The target was the Ig-like V-type domain of rat cell adhesion molecule CEACAM3: LLTIDPVPRHAAKGESVLLQVRNLPEDLRMFIWFKSVYTSQIFKIAEYSRAINYVFRGPAHSGRETVYTNGSLLLQDATEKDTGLYTLQIIYRNFKIETAHVQVSVHT

The starting binder was an antibody Fv: VH: QVQLVQSGAEVKKPGASVKVSCKAFGYTFNEYTIHWVRQAPGQGLEWVGWILLPKGLTNYAQKFQGRVTMTRDTSISTAYMELSRLRSDDTAVYYCARFDLLYERMDIWGQGTMVTVSS VL: DIQMTQSPSSVSASVGDRVTIACRASESVKDDLNWYQQRPGKAPQLLIYAASYLESGVPSRFSGSGSGTDFTLTINSLQPEDFATYYCQQDDKTPYTFGGGTKLEIK

Here is the predicted structure of the unmutated complex.
Amino acid sequence: LLTIDPVPRHAAKGESVLLQVRNLPEDLRMFIWFKSVYTSQIFKIAEYSRAINYVFRGPAHSGRETVYTNGSLLLQDATEKDTGLYTLQIIYRNFKIETAHVQVSVHT
Amino acid sequence: QVQLVQSGAEVKKPGASVKVSCKAFGYTFNEYTIHWVRQAPGQGLEWVGWILLPKGLTNYAQKFQGRVTMTRDTSISTAYMELSRLRSDDTAVYYCARFDLLYERMDIWGQGTMVTVSS
Amino acid sequence: DIQMTQSPSSVSASVGDRVTIACRASESVKDDLNWYQQRPGKAPQLLIYAASYLESGVPSRFSGSGSGTDFTLTINSLQPEDFATYYCQQDDKTPYTFGGGTKLEIK
Repeated sequence: LLTIDPVPRHAAKGESVLLQVRNLPEDLRMFIWFKSVYTSQIFKIAEYSRAINYVFRGPAHSGRETVYTNGSLLLQDATEKDTGLYTLQIIYRNFKIETAHVQVSVHT
Repeated sequence: QVQLVQSGAEVKKPGASVKVSCKAFGYTFNEYTIHWVRQAPGQGLEWVGWILLPKGLTNYAQKFQGRVTMTRDTSISTAYMELSRLRSDDTAVYYCARFDLLYERMDIWGQGTMVTVSS
Repeated sequence: DIQMTQSPSSVSASVGDRVTIACRASESVKDDLNWYQQRPGKAPQLLIYAASYLESGVPSRFSGSGSGTDFTLTINSLQPEDFATYYCQQDDKTPYTFGGGTKLEIK
């Protein structure tokens, strides 16, 4: 069962937040991180392609994010504007799509 | 219309180099790979390598390592393949093809470029 | 390198016939197997991807099956435009390799 946990659950301004992914499927084709509950292209932070083992940056990438091949996302130097829901979308080898959401909370 | 248009036929002497271009139309060029595949007269298809268009990363079949260079110019949506130290068994049609990373297939092919190597 | 073996190398058939072409990989390629049609003097055209998925615009008389090492392309009720050479190709591991091709000729 895919899960995502923010570490820490509540971050102070300037801290890093790791969106820690567990049980990322090995049989995926791609995964995509969005800065939103919505999966429109304009919210794409990054996408990973297994075919070439490469992470592409999307339009919503701020330069502070690092995406790991286990699916986890590190956000450095968090601010209150980073607070919100983030979505991980996984596309399987059979083209089935799975989504998961995680809350980032950044306080003064 | 989505298409790939390649440069025209080339005749070269052994030892020379050839550079083939592949221009993309009708789609967003960055965020795909371009693969190069060749076909000697009367023979089957042979994969040469790919280039990742946004970053210029490449992967070449071992047989061509050291003789092939793939480049791109994203401002004009064009990929290039250069093959050096040509020999007669490099005579072939050279195709470029767009590789769709999501569906993992070569879905759009150029028309091919005939390269003839003869003395 | 993964070797792709096609059989037969050629087949003669009539319009309306059913034709089956086999492709075998030297090691498992999972379902990372594509089929292409190539008419004389033309670039290859994609027919089937991921072993069994029909590319958009390809007639439904084409179908693909198999996984692992053994794959099949089937053409039901051959049409005149189907007389061409067919290639399988794996894209599981570089170098991406093609089968030797199967030439389908009019009887």

The site had two hydrophobic patches, one formed by target Ile52, Tyr54 and Phe56 and the other by Met30, Ile91 and Phe95, alongside the positively charged Arg29 and Arg93. Numbering is sequential along each chain and follows no antibody scheme. Every structure and binding effect here was predicted computationally, not measured.

## Mutant 1

Heavy-chain glutamate 104 was changed to glycine, light-chain lysine 30 to proline and light-chain tyrosine 96 to phenylalanine. The glutamate had formed a salt bridge with target Arg29, the lysine had touched Arg93, and the tyrosine had grazed Ala51. Predicted binding was reduced, with no reliable pose. Glycine and proline may have disturbed the loops.

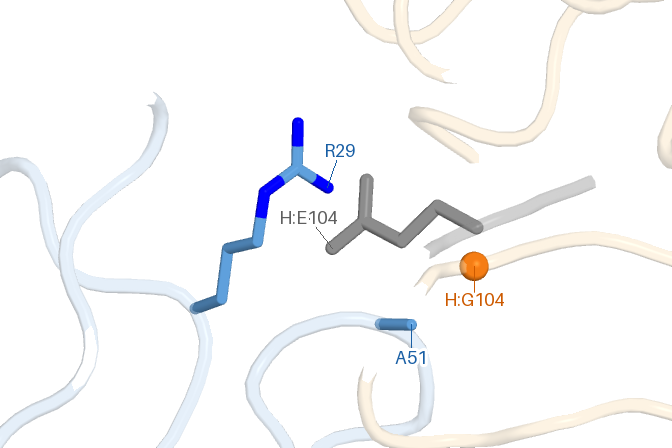
Heavy-chain glutamate 104 (gray) to glycine (orange), with target Arg29 and Ala51 (blue). Each close-up shows one of several predicted models, with close polar atoms joined by dashes; some don't hold up in repeat predictions, and the text doesn't count them.

## Mutant 2

Heavy-chain leucine 101, which lay against target Ile52 and Phe56, was mutated to glutamate. This was a poorer predicted binder and could not be placed confidently. A carboxylate probably suited the hydrophobic patch badly.

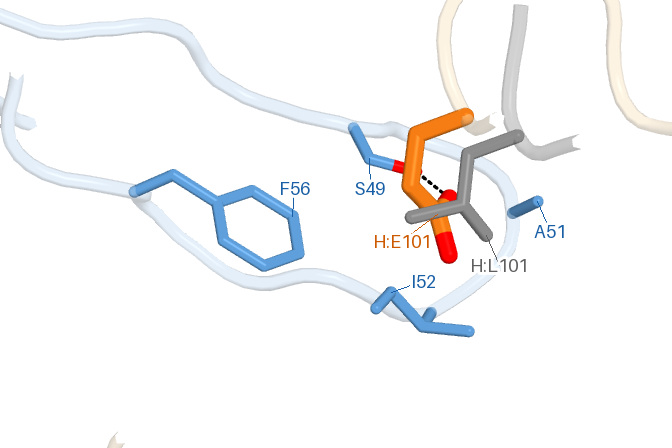
Heavy-chain leucine 101 to glutamate, with target Ile52 and Phe56.

## Mutant 3

Heavy-chain glutamate 104, paired with target Arg29 and touching Ala51, was changed to arginine. Predicted binding was improved, making this the running best. The arginine kept the Ala51 contact, and heavy-chain Leu102 gained a backbone hydrogen bond to target Arg29. That bond may have outweighed the cost of bringing two positive charges together.

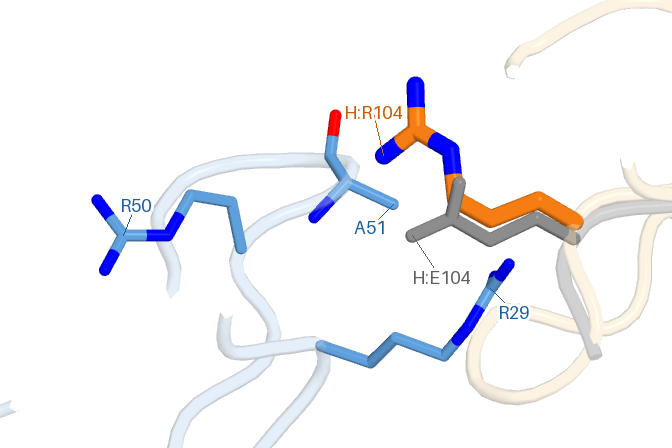
Heavy-chain glutamate 104 to arginine, with target Arg29, Arg50 and Ala51.

## Mutant 4

Heavy-chain leucine 101 went to methionine and leucine 102 to glutamine. Between them, they had reached both hydrophobic patches. The mutant was far inferior by the score, and its pose was uncertain. Branched nonpolar side chains likely fitted better than flexible or polar ones.

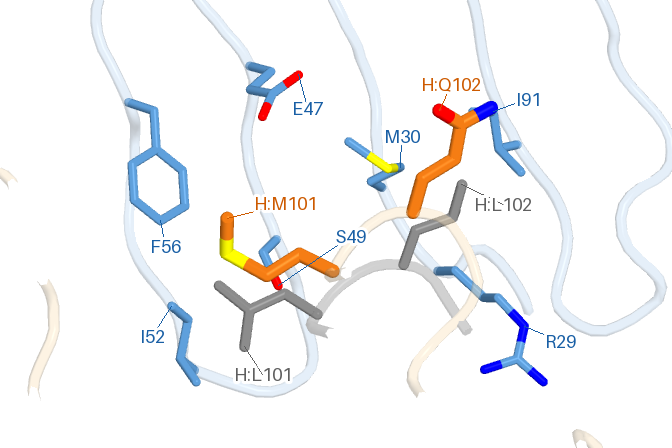
Heavy-chain leucine 101 to methionine and leucine 102 to glutamine, with target Met30, Ile52, Phe56 and Ile91.

## Mutant 5

Heavy-chain glutamate 31 went to aspartate, threonine 33 to methionine and leucine 57 to valine. They had, respectively, paired with target Lys44, brushed Ile52 and rested on Tyr54. The set was expected to reduce affinity sharply. No dependable pose emerged to show why.

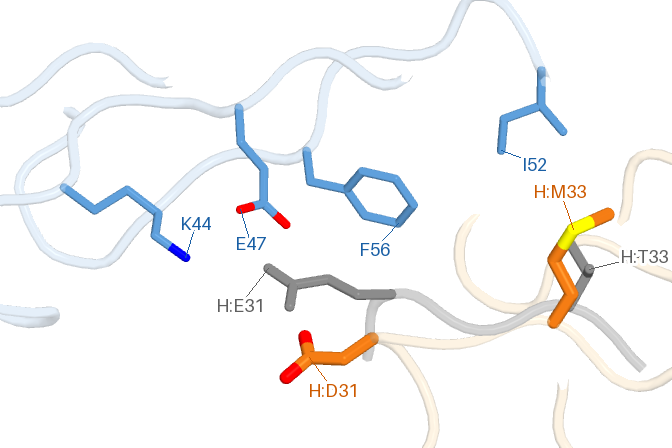
Heavy-chain glutamate 31 to aspartate and threonine 33 to methionine, with target Lys44, Glu47 and Ile52.

## Mutant 6

Heavy-chain methionine 106, which had no stable target contact, was changed to serine. This was predicted to be harmful. The serine made no stable contact either, and packing gained elsewhere left the result unexplained.

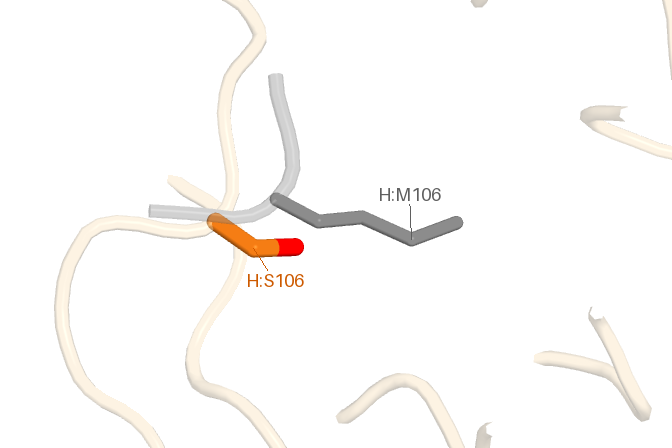
Heavy-chain methionine 106 to serine, with no target residue close enough to draw.

## Mutant 7

Heavy-chain lysine 55 went to phenylalanine, heavy-chain leucine 101 to threonine and light-chain alanine 50 to lysine. The first two had covered target Ile52, Tyr54 and Phe56, while the alanine had grazed Arg29 and Phe95. Predicted binding was greatly reduced, with no trustworthy pose. Losing the leucine or adding positive charge near target Arg29 could have contributed.

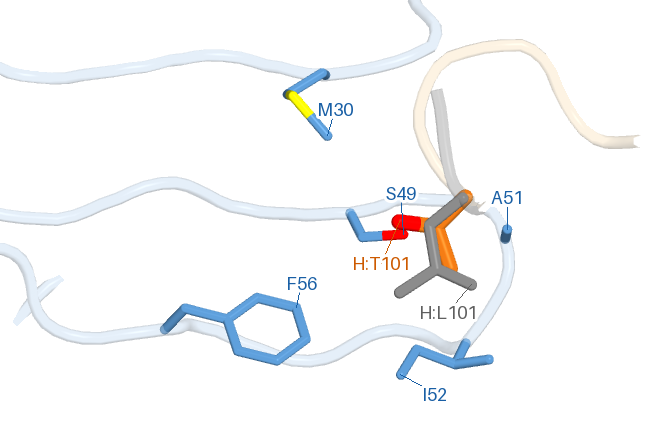
Heavy-chain leucine 101 to threonine, laid onto the earlier design's pose, with target Ile52 and Phe56.

## Mutant 8

Heavy-chain leucine 101, seated on target Ile52 and Phe56, was mutated to lysine. The result was inferior by the score. The lysine formed a salt bridge with target Glu47, but heavy-chain Trp50, Leu52 and Leu57 lost contacts with target Ile52 or Tyr54. The charge pair apparently did not repay the lost packing.

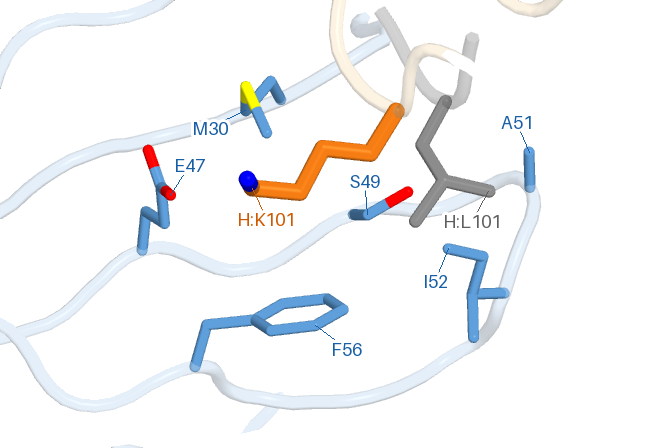
Heavy-chain leucine 101 to lysine, with target Glu47, Ile52 and Phe56.

## Mutant 9

Heavy-chain arginine 105, without a stable target contact, went to alanine, and light-chain aspartate 31, salt-bridged to target Arg93, went to asparagine. The pair was expected to enhance affinity and was carried forward. The asparagine hydrogen-bonded to Arg93, while heavy-chain Leu102 and light-chain Ala50 gained contact with target Phe95. That packing may have helped, though neither mutation was tested alone.

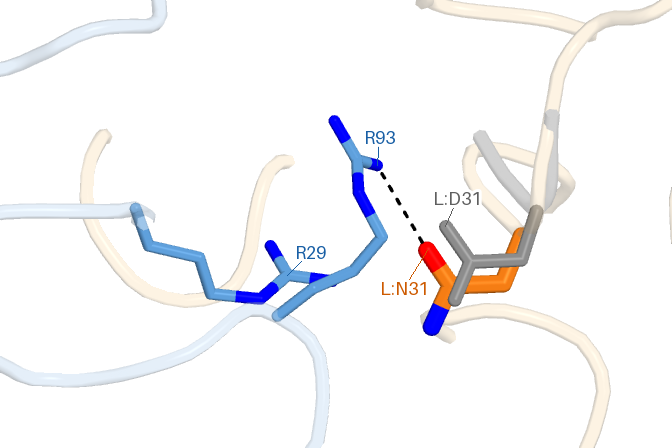
Light-chain aspartate 31 to asparagine, with target Arg29 and Arg93.

## Mutant 10

Light-chain tyrosine 53 went to alanine and tyrosine 96 to tryptophan. The former had touched target Phe95 and hydrogen-bonded to the Asn94 backbone; the latter had skimmed Ala51. This was a much poorer predicted binder. Alanine lost both interactions, and heavy-chain Leu102 lost its bond to target Arg29, plausibly explaining the drop.

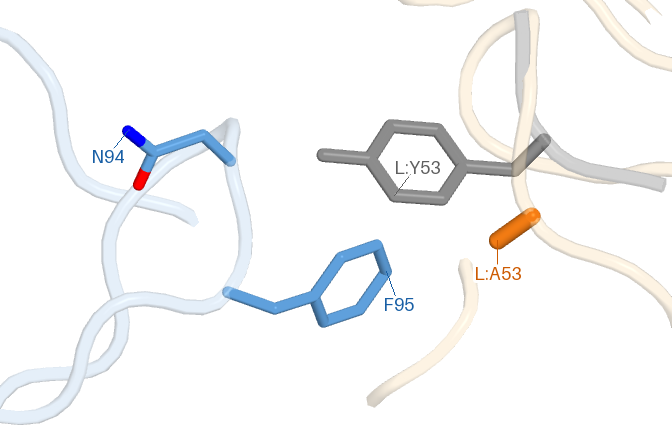
Light-chain tyrosine 53 to alanine, with target Asn94 and Phe95.

## Mutant 11

Heavy-chain glutamate 31, paired with target Lys44 but near Glu47, went to arginine, and light-chain lysine 30, beside target Arg93, went to aspartate. Predicted binding was essentially unchanged, so the running best stood. New salt bridges to target Glu47 and Arg93 were perhaps offset by repulsion from Lys44.

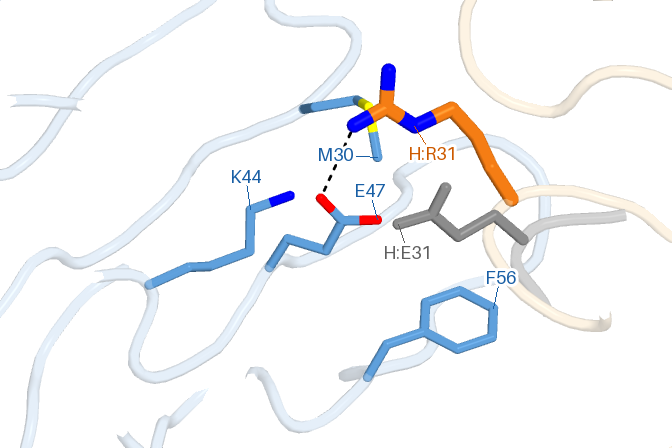
Heavy-chain glutamate 31 to arginine, with target Met30, Lys44 and Glu47.

## Mutant 12

Heavy-chain leucine 52 went to glycine and leucine 102 to isoleucine. Each had spanned one hydrophobic patch. The pair was predicted to be very harmful. Glycine let go of target Ile52, Tyr54 and Phe56, while isoleucine kept the backbone bond but no longer packed against target Arg29 or Ile91. Less buried nonpolar surface was the likely cause.

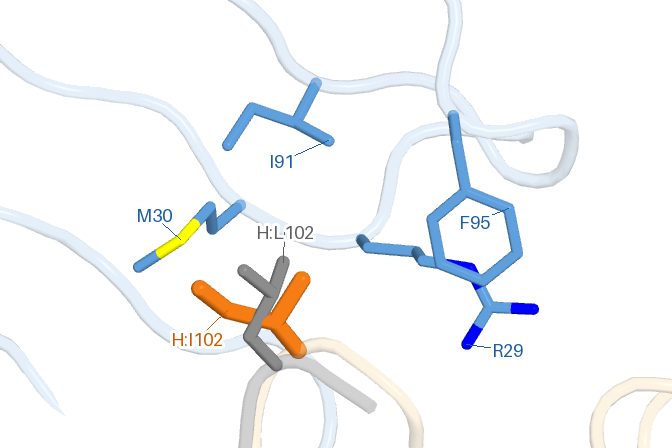
Heavy-chain leucine 102 to isoleucine, with target Arg29, Met30, Ile91 and Phe95.

## Mutant 13

Heavy-chain glutamate 31, beside target Lys44 and Glu47, went to arginine, and heavy-chain arginine 104, beside target Arg29 and Ala51, returned to glutamate. The swap was predicted to be harmless but was not kept. Salt bridges formed with target Glu47, Arg29 and Arg50, possibly balanced by the lost Lys44 pairing and reduced packing by heavy-chain Leu102.

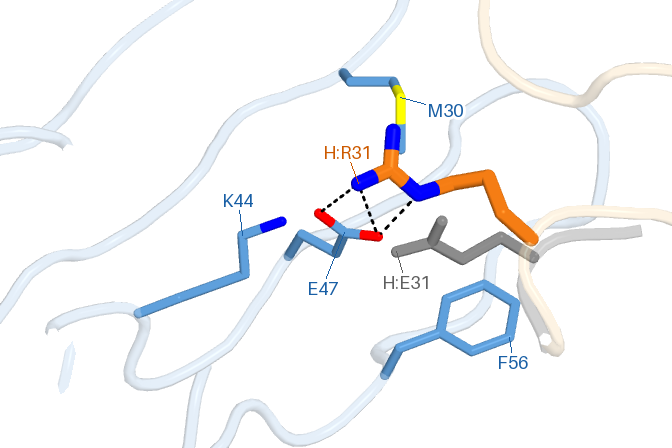
Heavy-chain glutamate 31 to arginine, with target Met30, Lys44 and Glu47.

## Mutant 14

Heavy-chain tyrosine 103, against target Phe95, went to phenylalanine, and light-chain lysine 30, against target Arg93, went to tyrosine. Predicted binding was reduced, although both contacts survived. The cost may have been indirect: heavy-chain Leu102 lost packing against target Arg29, and light-chain Asn31 lost its hydrogen bond to target Arg93.

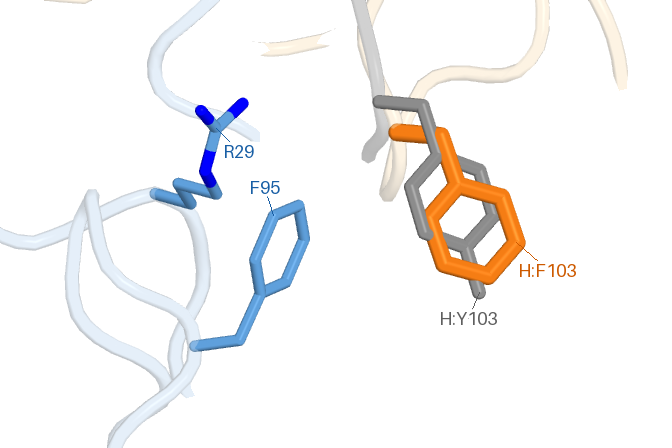
Heavy-chain tyrosine 103 to phenylalanine, with target Arg29 and Phe95.

## Mutant 15

Light-chain tyrosine 49, a framework residue against target Phe95, went to tryptophan, and light-chain tyrosine 96, just reaching target Ala51, went to phenylalanine. The mutant was far inferior by the score and had no reliable pose. Tryptophan may have been too bulky, but every mutant altering light-chain Tyr96 had also lost ground.

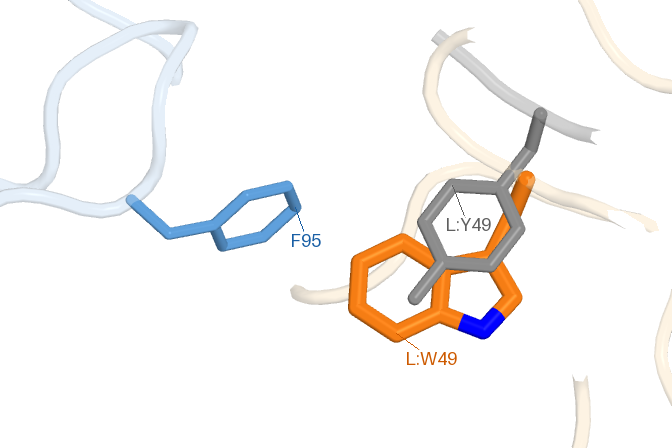
Light-chain tyrosine 49 to tryptophan, with target Phe95.

## Mutant 16

Heavy-chain methionine 106, still without a stable target contact, went to serine, and light-chain aspartate 32, salt-bridged to target Arg93, went to tyrosine. This better predicted binder became the running best. The tyrosine lay against target Arg29 and Arg93, and heavy-chain Tyr103 gained a backbone hydrogen bond to target Arg29. Aromatic rings pack well against arginine, and the serine alone had been unfavorable in an earlier background, which suggests the tyrosine helped.

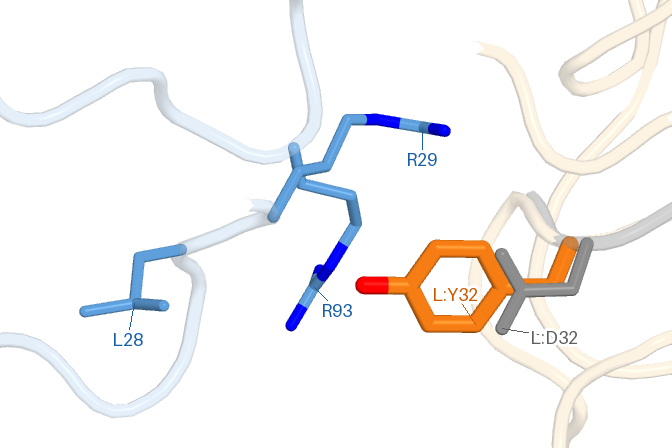
Light-chain aspartate 32 to tyrosine, with target Leu28, Arg29 and Arg93.

## Mutant 17

Heavy-chain glutamate 31 went to arginine, light-chain tyrosine 53 to arginine and light-chain aspartate 91 to serine. The glutamate had abutted target Glu47, the tyrosine had engaged Asn94 and Phe95, and the aspartate had lacked stable target contacts. Predicted binding was improved, and all three were kept. Heavy-chain Arg31 touched target Met30, while light-chain Arg53 preserved the tyrosine's interactions. Relief of repulsion from target Glu47 may have helped, but no mutation was isolated, and earlier combinations containing heavy-chain Arg31 had been neutral.

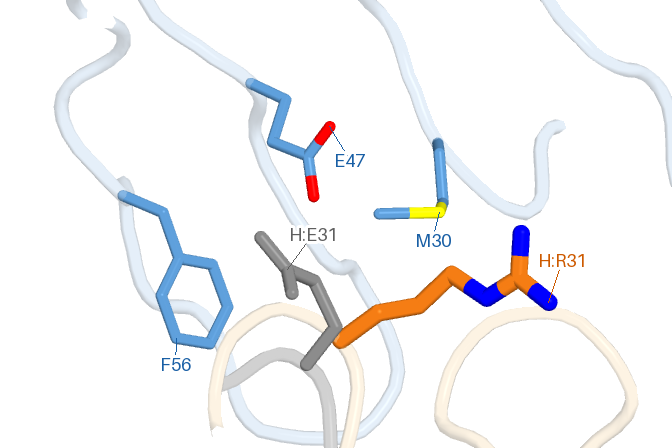
Heavy-chain glutamate 31 to arginine, with target Met30, Glu47 and Phe56.

## Mutant 18

Heavy-chain asparagine 30, lightly touching target Phe56 and Arg57, was changed to leucine. Predicted binding was about the same, and the running best stood. The leucine only grazed Phe56, probably too peripherally to matter.

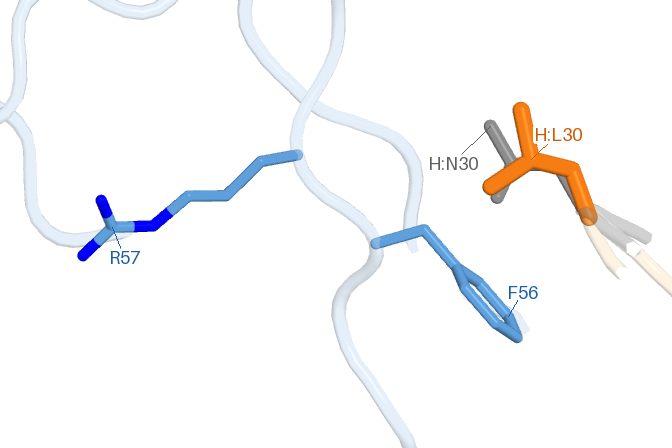
Heavy-chain asparagine 30 to leucine, with target Phe56 and Arg57.

## The final design

Mutant 17, which also carried the mutations of mutants 3, 9 and 16, was the overall best and a far better predicted binder than the start: VH: QVQLVQSGAEVKKPGASVKVSCKAFGYTFNRYTIHWVRQAPGQGLEWVGWILLPKGLTNYAQKFQGRVTMTRDTSISTAYMELSRLRSDDTAVYYCARFDLLYRASDIWGQGTMVTVSS VL: DIQMTQSPSSVSASVGDRVTIACRASESVKNYLNWYQQRPGKAPQLLIYAASRLESGVPSRFSGSGSGTDFTLTINSLQPEDFATYYCQQSDKTPYTFGGGTKLEIK

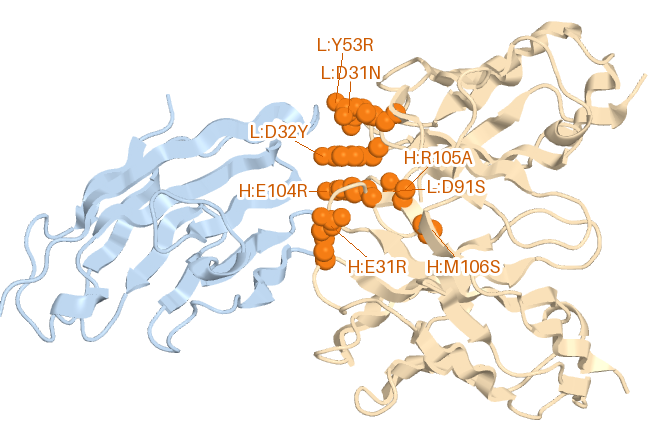
The final complex, with the target pale blue, the binder pale orange and side chains differing from the start as orange spheres.

The predictions favored leucines at heavy-chain positions 52, 101 and 102 to cover the hydrophobic patches, with the last also offering a backbone hydrogen bond to target Arg29. Around target Phe95, they favored keeping heavy-chain Tyr103 and light-chain Tyr49, plus a long hydrogen-bonding side chain, tyrosine or arginine, at light-chain position 53. Near target Arg29 and Arg93, the preferred combinations placed neutral asparagine and tyrosine at light-chain positions 31 and 32, with arginine at heavy-chain position 104.

The predictions argued against charge at heavy-chain position 101, and against combinations that trimmed the main packing side chains or replaced light-chain Tyr96. Extra salt bridges brought no predicted gain when hydrophobic packing was lost in exchange.